Client: The target is the DUF4440 domain-containing protein from Necator americanus, and the sequence may be one domain of it.
Target sequence: MGSSPEAKSILAPLILEMKESLEEGNIDKIAAFYDPDAVFIEIGKSGVWGKEIKPKLMEWDQRLGKTTYKPTEEKYEMAGDYIIITMNVDVKSEKMGDIKMKITQIWRKSNNTYLIMHDEFAVL
Starting binder, a 66-residue minibinder: MRTDEEIEEIIEERVKIIIIVLIISKRLGQPKTREEVRAHFEVLGEKFGLTDEEIDDLVDLVMEAV

Modelled complex:
């Protein structure tokens, strides 16, 4: 099954905004995409929940330094109030060089927007 | 402070989310191991006072659903 056009129209602008926030290193803006009860997982390495996500984002920002992010092969699905995105991301990092990631995120409808409830990734 | 009902709702939602993740991971040719699934519930277990047995029951539930 290909990508859902409805899910893409909703989520793609949010993905772009998050990409820009990551490239700015603006931790408060990045953290604001996460629901207070969200989970953030580096597959096979670590997992944090809720209020622990912001410190983890700060840790990654410091490790990476200045970055650019290029999402590719984005696939969008809808399941009720959830939108699921899977994607590859090419990251150019000042401190770590070129990094490839595989990311799965589940966003949940919240008021008039969506927030991340589940964010998991693997460094390839 | 979260009530028992709020905690049950959070856990119920996590079960749904993990089932979705398992389906997608399997579709991508990278099925999750039981240990990876358990790790997700362990992230919550300490905060909500879940026993190891309760965590294992949740893992069994989601692993059987897919």
């Amino acid at each position: 099954m290909g990508s859902s056009p409805e899910a893409k129209s909703i989520l793609a602008p949010l993905i772009l905004e998050m990409k820009e926030s990551l490239e700015e290193g603006n931790i408060d803006k990045i953290a604001a995409f996460y629901d207070p009860d969200a989970v953030f997982i580096e597959i096979g390495k670590s997992g944090v929940w809720g209020k622990e996500i912001k410190p983890k984002l700060m840790e990654w920002d410091q490790r990476l330094g200045k970055t650019t992010y290029k999402p590719t092969e984005e696939k969008y699905e809808m399941a009720g109030d959830y939108i699921i995105i899977t994607m590859n991301v090419d990251v150019k990092s000042e401190k770590m060089g070129d990094i490839k990631m595989k990311i799965t995120q589940i966003w949940r409808k919240s008021n008039n927007t969506y927030l991340i409830m589940h964010d998991e990734f693997a460094v390839l | 402070m979260r009530t028992d009902e709020e905690i049950e709702e959070i856990i119920e939602e996590r079960v749904k989310i993990i089932i979705i993740v398992l389906i997608i991971s399997k579709r991508l040719g990278q099925p999750k191991t039981r240990e990876e699934v358990r790790a997700h519930f362990e992230v919550l277990g300490e905060k909500f006072g879940l026993t190891d047995e309760e965590i294992d029951d949740l893992v069994d539930l989601v692993m059987e659903a897919v």
The structures and binding effects discussed here are computed predictions, plausible perhaps, but not measurements.

Client: The starting design is the first reference. One mutant carries V21Y/R27H, both in the binder's helix 1. Val21 packs on the target's His118, and Arg27 forms a salt bridge with the target's Glu77. Is binding gained or reduced with V21Y/R27H?

Consultant: Reduced, according to the predictions, so the reference stays. Tyr21 actually touches more of the target than valine did: it packs on Thr104, Ile106, His118 and Glu120, and hydrogen-bonds to Glu120. His27, however, has no steady contact. The likely reason is the lost charge pair with Glu77, which the new tyrosine contacts don't seem to repay. The two mutations came together, so their shares can't be separated.

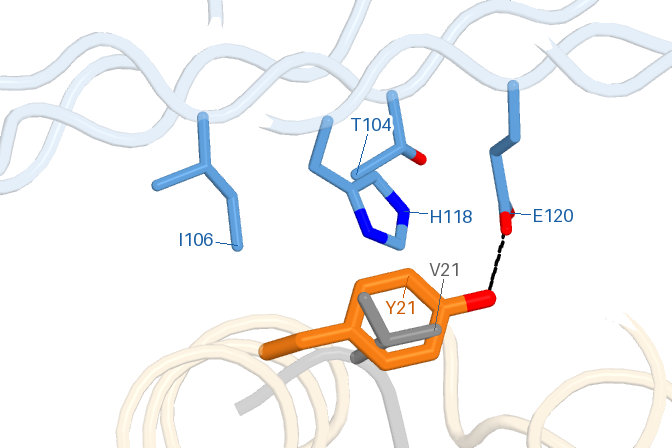
Close-up of V21Y, with the old side chain in gray, the new one in orange, and the target's Thr104, Ile106, His118 and Glu120 in blue. Only one of the repeated predictions is pictured each time, with dashes for its possible hydrogen bonds; the discussion ignores those that don't recur across predictions.

Client: The next mutant has V21L/A39F. Val21 again starts on the target's His118. Ala39, in the binder's helix 2, has no steady contact with the target. Does V21L/A39F reduce binding to the target?

Consultant: No, it is predicted to increase it, and by a large margin. This mutant becomes the reference. Leu21 keeps His118 and also reaches the target's Ile106, while Phe39 packs on Ser46 and Gly47, where alanine touched nothing. Both new side chains are larger and nonpolar, so the gain probably comes from more greasy surface being covered. Which mutation contributes more is unknown.

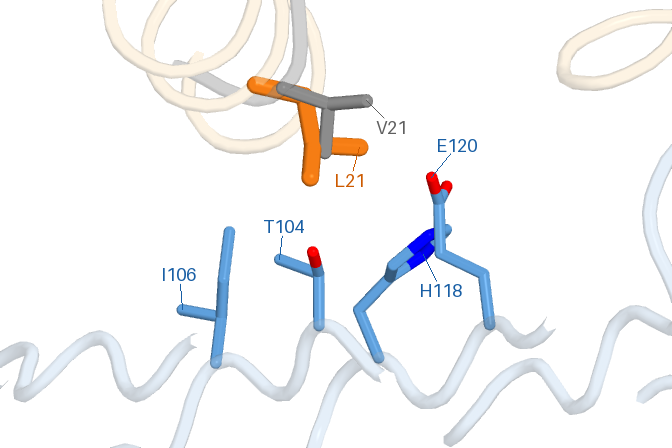
Close-up of V21L beside the target's Thr104, Ile106, His118 and Glu120.

Client: Now take I17S/F39T on that reference. Ile17, in helix 1, packs on the target's Tyr82, Met117 and His118. Phe39 packs on Ser46 and Gly47. Is I17S/F39T a neutral change as far as binding goes?

Consultant: No, it's detrimental, with a large predicted loss, and the reference stays. Ser17 keeps only Met117, and Thr39 makes no more than a faint contact with the target's Ile41. The binder's His40 does gain a hydrogen bond to His118. Both replacements are smaller and more polar than what they replace, which probably costs nonpolar packing at two places at once.

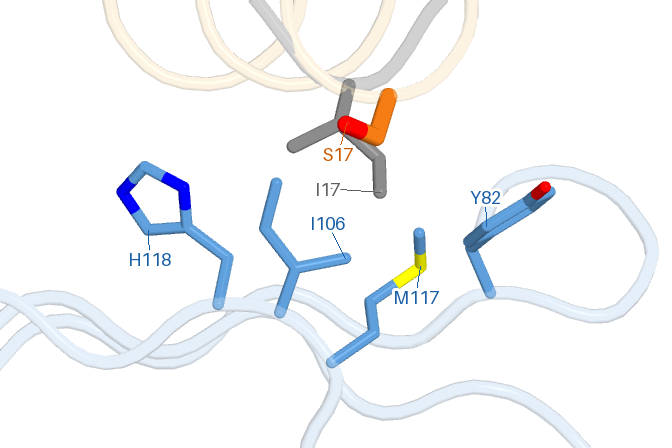
Close-up of I17S beside the target's Tyr82, Ile106, Met117 and His118.

Client: What about R2Q/K32Q? Both residues sit in loops, Arg2 before helix 1 and Lys32 after it. Arg2 has a salt bridge with the target's Asp37, and Lys32 has one with the target's Glu120. Explain what R2Q/K32Q does to the binding of the binder.

Consultant: It impairs predicted binding, and the reference is kept. Neither glutamine holds a steady contact. The binder's Gln30 picks up a hydrogen bond to the target's Lys102, but Glu13 loses its packing on Tyr82 and Arg108. The simplest inference is that a neutral glutamine can't replace a positive charge facing an acidic residue.

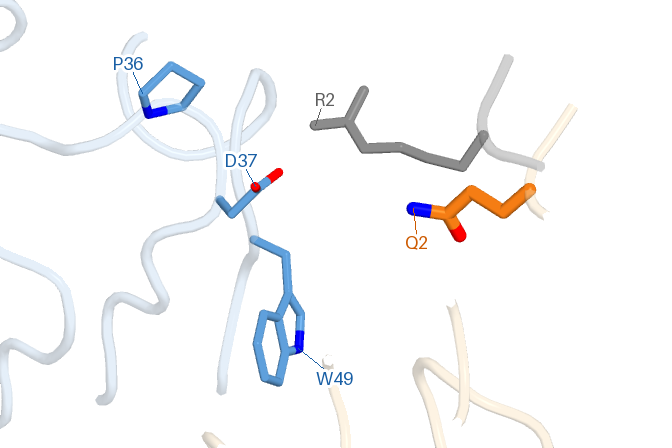
Close-up of R2Q beside the target's Pro36, Asp37 and Trp49.

Client: R2T/R14I changes Arg2 again, together with Arg14 in helix 1. Arg2 still pairs with Asp37. Arg14 packs on the target's Val39, and its side chain hydrogen-bonds to His118 and to the backbone of Asp37 and Met117. Is the R2T/R14I variant predicted to be the better binder here?

Consultant: No, it is predicted to be much worse, and the reference stays. Neither Thr2 nor Ile14 keeps a steady contact with the target. Isoleucine has a nonpolar side chain that can't form hydrogen bonds, so losing Arg14's polar contacts is a likely part of the cost. The missing charge at position 2 may be another part, and this pair can't divide them.

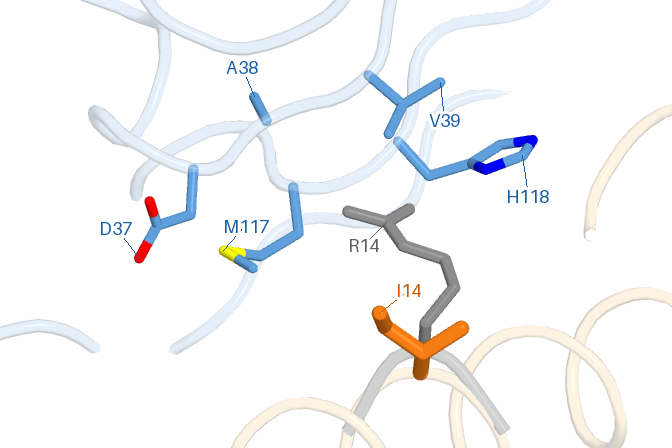
Close-up of R14I beside the target's Asp37, Ala38, Val39, Met117 and His118.

Client: Arg14 changes once more in R14G/K47L. Its contacts in the reference are those just described. Lys47, in helix 2, packs on the target's Trp49 and forms a salt bridge with the target's Glu52. Is binding gained or reduced with R14G/K47L?

Consultant: Reduced, and heavily, in the model's estimate. The reference doesn't move. Gly14 has no side chain to reach the target and makes no steady contact. Leu47 still packs on Trp49 but can't pair with Glu52. The result probably reflects contacts lost at both positions, in proportions that remain unknown.

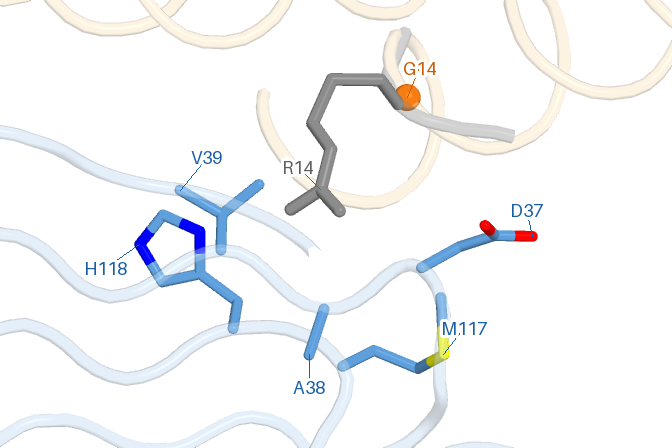
Close-up of R14G beside the target's Asp37, Ala38, Val39, Met117 and His118.

Client: I20V/K32Y pairs a helix 1 mutation with one in the loop. Ile20 packs on the target's Tyr82, Ile84 and Ile106, and Lys32 has its salt bridge with Glu120. Does I20V/K32Y reduce binding to the target?

Consultant: Yes, it is predicted to reduce it, so the reference holds. Val20 stays on Ile84 and Ile106 but loses Tyr82, as might be expected of a shorter side chain. Tyr32 still reaches Glu120 through a hydrogen bond, though without a positive charge. Either change could be responsible.

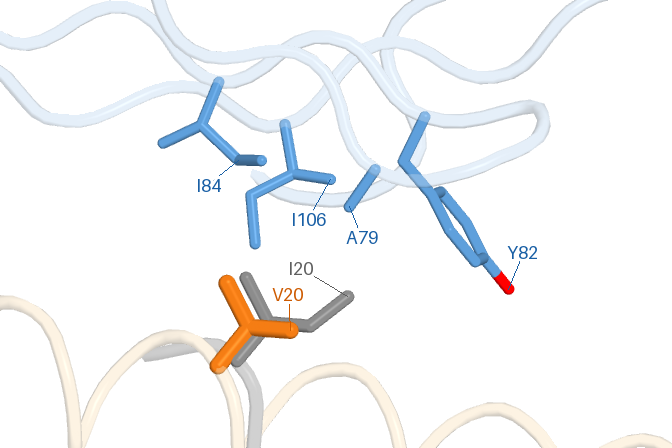
Close-up of I20V beside the target's Ala79, Tyr82, Ile84 and Ile106.

Client: Next is E13M/K47R. Glu13, in helix 1, packs on the target's Tyr82 and Arg108, hydrogen-bonds to Tyr82 and forms a salt bridge with Arg108. Lys47 has the Trp49 and Glu52 contacts already mentioned. Is E13M/K47R a neutral change as far as binding goes?

Consultant: No, it's detrimental, with a large predicted drop, and the reference remains. Met13 packs on the target's Met117 instead, leaving Tyr82 and Arg108. Arg47 keeps its positive charge and its packing on Trp49, yet the salt bridge with Glu52 is gone from the model. An uncharged methionine can't balance Arg108, which likely explains some of the loss.

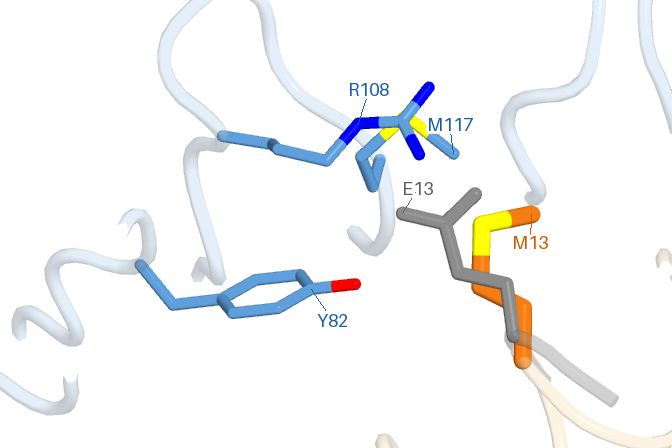
Close-up of E13M beside the target's Tyr82, Arg108 and Met117.

Client: E13H/I17E alters two neighbors on the same face of helix 1. Glu13 holds Tyr82 and Arg108, while Ile17 packs on Tyr82, Met117 and His118. Explain what E13H/I17E does to the binding of the binder.

Consultant: It impairs binding severely in the predictions, and the reference is unchanged. His13 has only a marginal contact with Arg108. Glu17 stays near Tyr82 and Met117 but leaves His118, and the binder's Arg14 loses its hydrogen bonds to the target's backbone. A likely reason is that the acid has moved: it is missing opposite Arg108 and present where a nonpolar side chain used to pack.

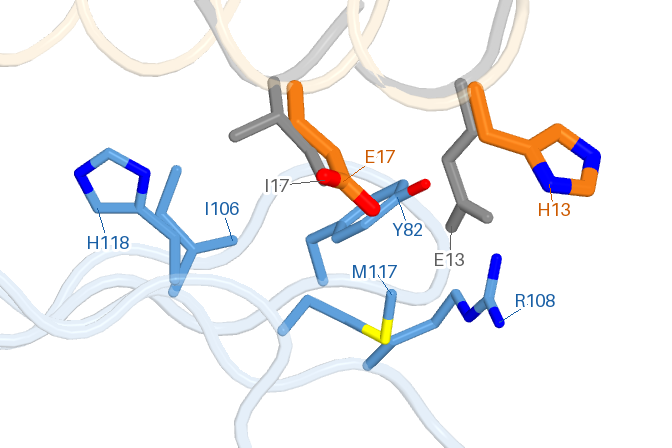
Close-up of I17E and E13H beside the target's Tyr82, Ile106, Arg108, Met117 and His118.

Client: I17V/F39V is a gentler pair, since both positions stay nonpolar. Ile17 packs on Tyr82, Met117 and His118, and Phe39 on Ser46 and Gly47. Is the I17V/F39V variant predicted to be the better binder here?

Consultant: No, it is predicted to be far worse, so the reference stays. Val17 keeps Tyr82 and His118 and gains Ile106, but loses Met117. Val39 has no steady contact with the target. Since greasiness is preserved, the smaller size of the new side chains is the likelier problem, most visibly at position 39.

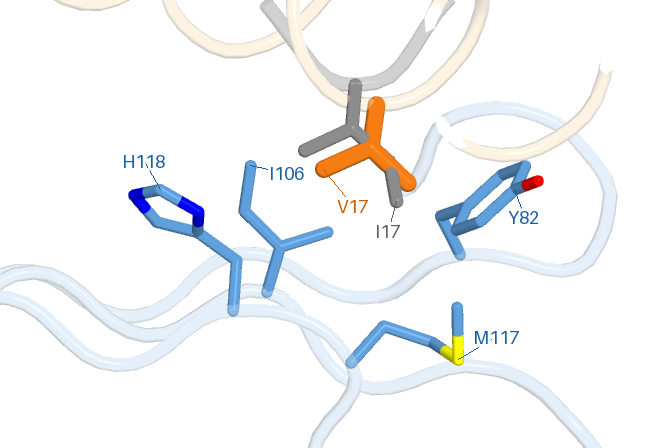
Close-up of I17V beside the target's Tyr82, Ile106, Met117 and His118.

Client: L21H/K47N comes next. Leu21 packs on the target's Ile106 and His118, and Lys47 packs on Trp49 and pairs with Glu52. Is binding gained or reduced with L21H/K47N?

Consultant: Reduced, with a large loss predicted, and the reference is kept. His21 packs on Thr104 and Ile106 but no longer on His118. Asn47 still packs on Trp49, without the salt bridge. Asparagine carries no charge to offer Glu52, a plausible contribution, although the histidine may matter just as much.

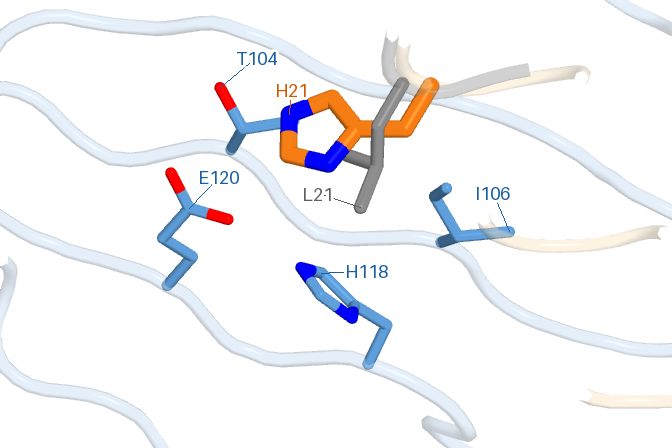
Close-up of L21H beside the target's Thr104, Ile106, His118 and Glu120.

Client: R14Y/S25M returns to position 14. Arg14 packs on Val39 and hydrogen-bonds to His118 and to the backbone of Asp37 and Met117. Ser25, further along helix 1, has no steady contact. Does R14Y/S25M reduce binding to the target?

Consultant: No, it is predicted to increase it, by a clear margin, and this mutant becomes the new reference. Tyr14 gives up the backbone hydrogen bonds but keeps the one to His118, and it packs on both Val39 and His118. Met25 only grazes Thr104. Tyrosine offers an aromatic ring as well as a polar group, which probably suits this mixed spot. Still, S25M was never tried apart from it.

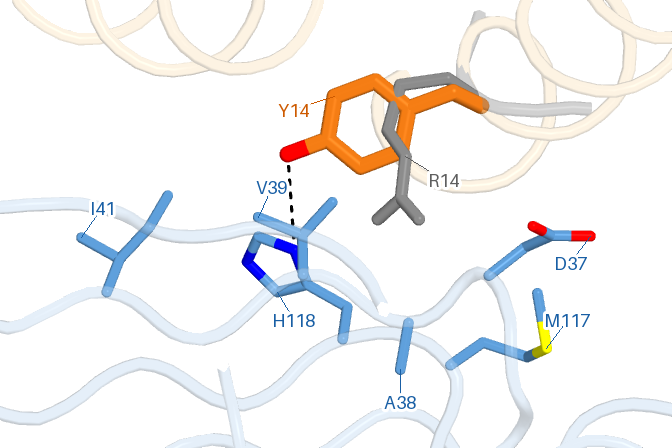
Close-up of R14Y beside the target's Asp37, Ala38, Val39, Ile41, Met117 and His118.

Client: On this reference, consider I17V/V43S. Ile17 now packs on the target's Tyr82, Ile106, Met117 and His118. Val43, in helix 2, packs on Val39, Ile41, Gly47 and Val48. Is I17V/V43S a neutral change as far as binding goes?

Consultant: No, it's detrimental, and strongly so by prediction. The reference stays. Val17 keeps Ile106 and His118 only, and Ser43 keeps only Gly47. Tyr14 also stops packing on His118. A small polar serine is a poor match for a nonpolar patch, which likely accounts for part of the loss.

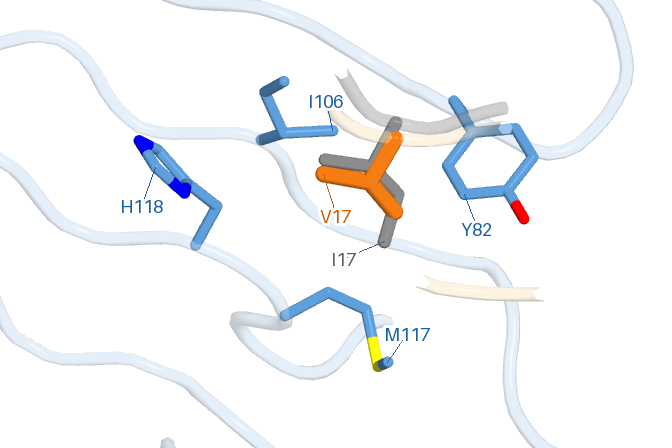
Close-up of I17V, in the R14Y/S25M background, beside the target's Tyr82, Ile106, Met117 and His118.

Client: I23K/Q30E involves Ile23 in helix 1, which has no steady contact, and Gln30 in the loop, which hydrogen-bonds to the target's Lys102. Explain what I23K/Q30E does to the binding of the binder.

Consultant: It leaves predicted binding about where it was, so the reference isn't replaced. Lys23 still touches nothing steadily, and Glu30 exchanges the hydrogen bond for a salt bridge with Lys102. An acid opposite a lysine is sensible chemistry, but no net benefit appears, and the contacts don't show why.

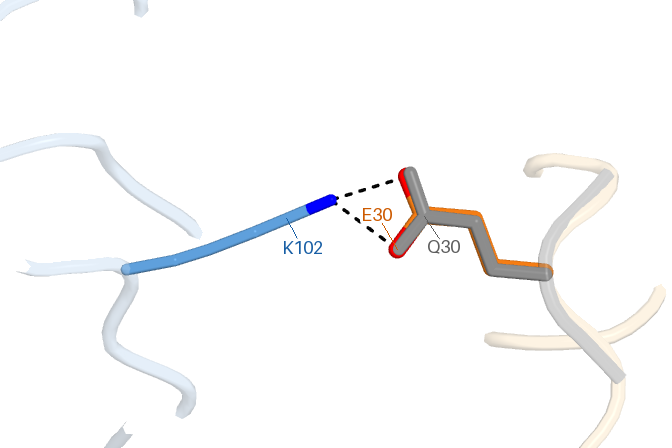
Close-up of Q30E beside the target's Lys102.

Client: R2Q/L28P revisits Arg2, which now packs on the target's Trp49 besides pairing with Asp37. Leu28, near the end of helix 1, packs on the target's Met1 and Thr86. Is the R2Q/L28P variant predicted to be the better binder here?

Consultant: No, it is predicted to be far worse, and the reference stays. Gln2 has just a trace of contact with Trp49, and Pro28 retains Met1 but not Thr86. Contacts made by Ile17, Ile20 and Gln30 thin out too. Proline fits poorly within a helix, so some disturbance of helix 1 is a reasonable suspicion.

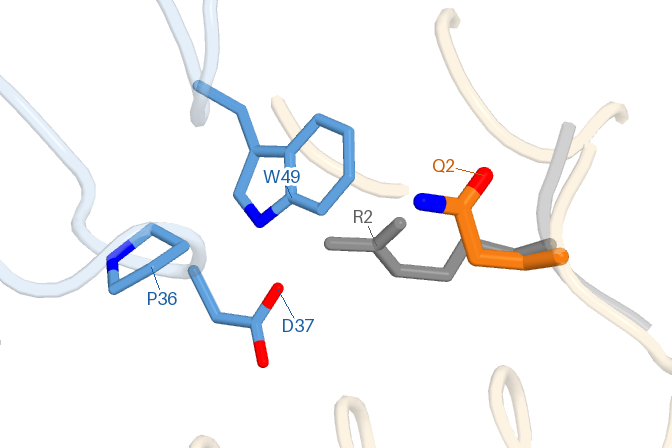
Close-up of R2Q, in the R14Y/S25M background, beside the target's Pro36, Asp37 and Trp49.

Client: I10Y/F48M places a tyrosine in helix 1 and removes an aromatic ring from helix 2. Ile10 packs on the target's Asp37, and Phe48 packs on Trp49. Is binding gained or reduced with I10Y/F48M?

Consultant: Reduced, by a large predicted margin, so the reference is retained. Tyr10 gains contacts, packing on Asp37 and Trp49 and hydrogen-bonding to Trp49 and to the backbone of Asp37. Met48 still packs on Trp49. Meanwhile Tyr14 loses both its packing on His118 and its hydrogen bond there, which may be part of the cost. The contacts don't fully explain so large a drop.

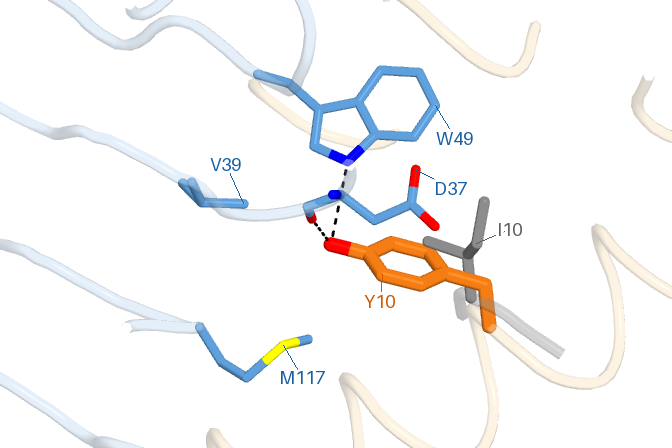
Close-up of I10Y beside the target's Asp37, Val39, Trp49 and Met117.

Client: And R27A/V43F? Arg27 packs on the target's Met1 and has its salt bridge with Glu77. Val43 packs on Val39, Ile41, Gly47 and Val48. Does R27A/V43F reduce binding to the target?

Consultant: Yes, greatly, according to the predictions, and the reference stands. Ala27 has no steady contact, whereas Phe43 touches the same four residues as valine did. Tyr14 loses its hydrogen bond to His118. The missing charge opposite Glu77 is the clearest candidate, but a bulkier side chain at position 43 may also contribute.

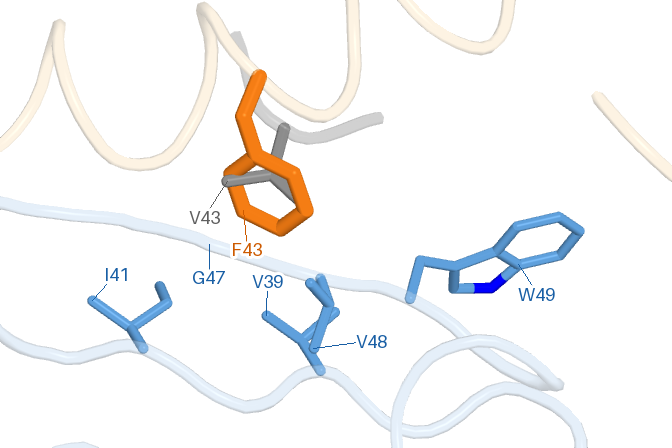
Close-up of V43F beside the target's Val39, Ile41, Gly47, Val48 and Trp49.

Client: Which design is the overall best, then?

Consultant: The one carrying V21L/A39F/R14Y/S25M, which is predicted to bind far better than the starting design.
Final binder: MRTDEEIEEIIEEYVKIIIILLIIMKRLGQPKTREEVRFHFEVLGEKFGLTDEEIDDLVDLVMEAV

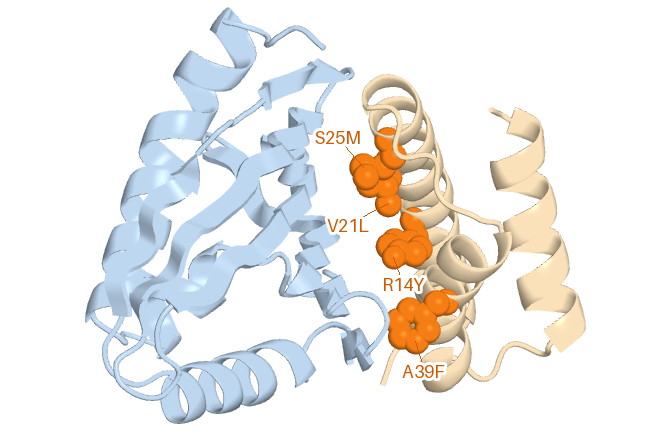
The whole final complex, with the target in pale blue, the binder in pale orange, and the side chains that differ from the start as orange spheres.

Client: What does this target want from a binder?

Consultant: The predictions favor a nonpolar core flanked by matched charges. In helix 1, position 17 carries much of the core against Tyr82, Ile106, Met117 and His118. Isoleucine is favored there, and every mutant with serine, glutamate or valine does much worse, though always alongside a second mutation. Isoleucine at 20 and leucine at 21 extend that surface. Position 14 favors tyrosine, which both packs and hydrogen-bonds at His118; arginine serves less well, and isoleucine and glycine lose the contacts altogether.

In helix 2, phenylalanine at 39 is favored over the smaller threonine and valine, and valine at 43 over serine or phenylalanine. Phe48 and Lys47 both pack on Trp49.

Around this core, the target's acids favor positive partners: Arg2 for Asp37, Arg27 for Glu77, Lys32 for Glu120 and Lys47 for Glu52. Glu13 does the reverse job for Arg108. Every mutant that drops one of these charges is predicted to be worse. Even arginine at 47, which keeps the charge, appears only in a poor mutant. Position 30 is more forgiving, with glutamine and glutamate about equal beside Lys102.

The things to avoid are polar or undersized side chains in the core, neutral replacements at the charge pairs and proline in helix 1. Extra contacts aren't enough by themselves: the tyrosines at 21 and 10 both gained them in mutants that were predicted to be worse. Because all these mutations were tested in pairs, each lesson about a single position remains an inference.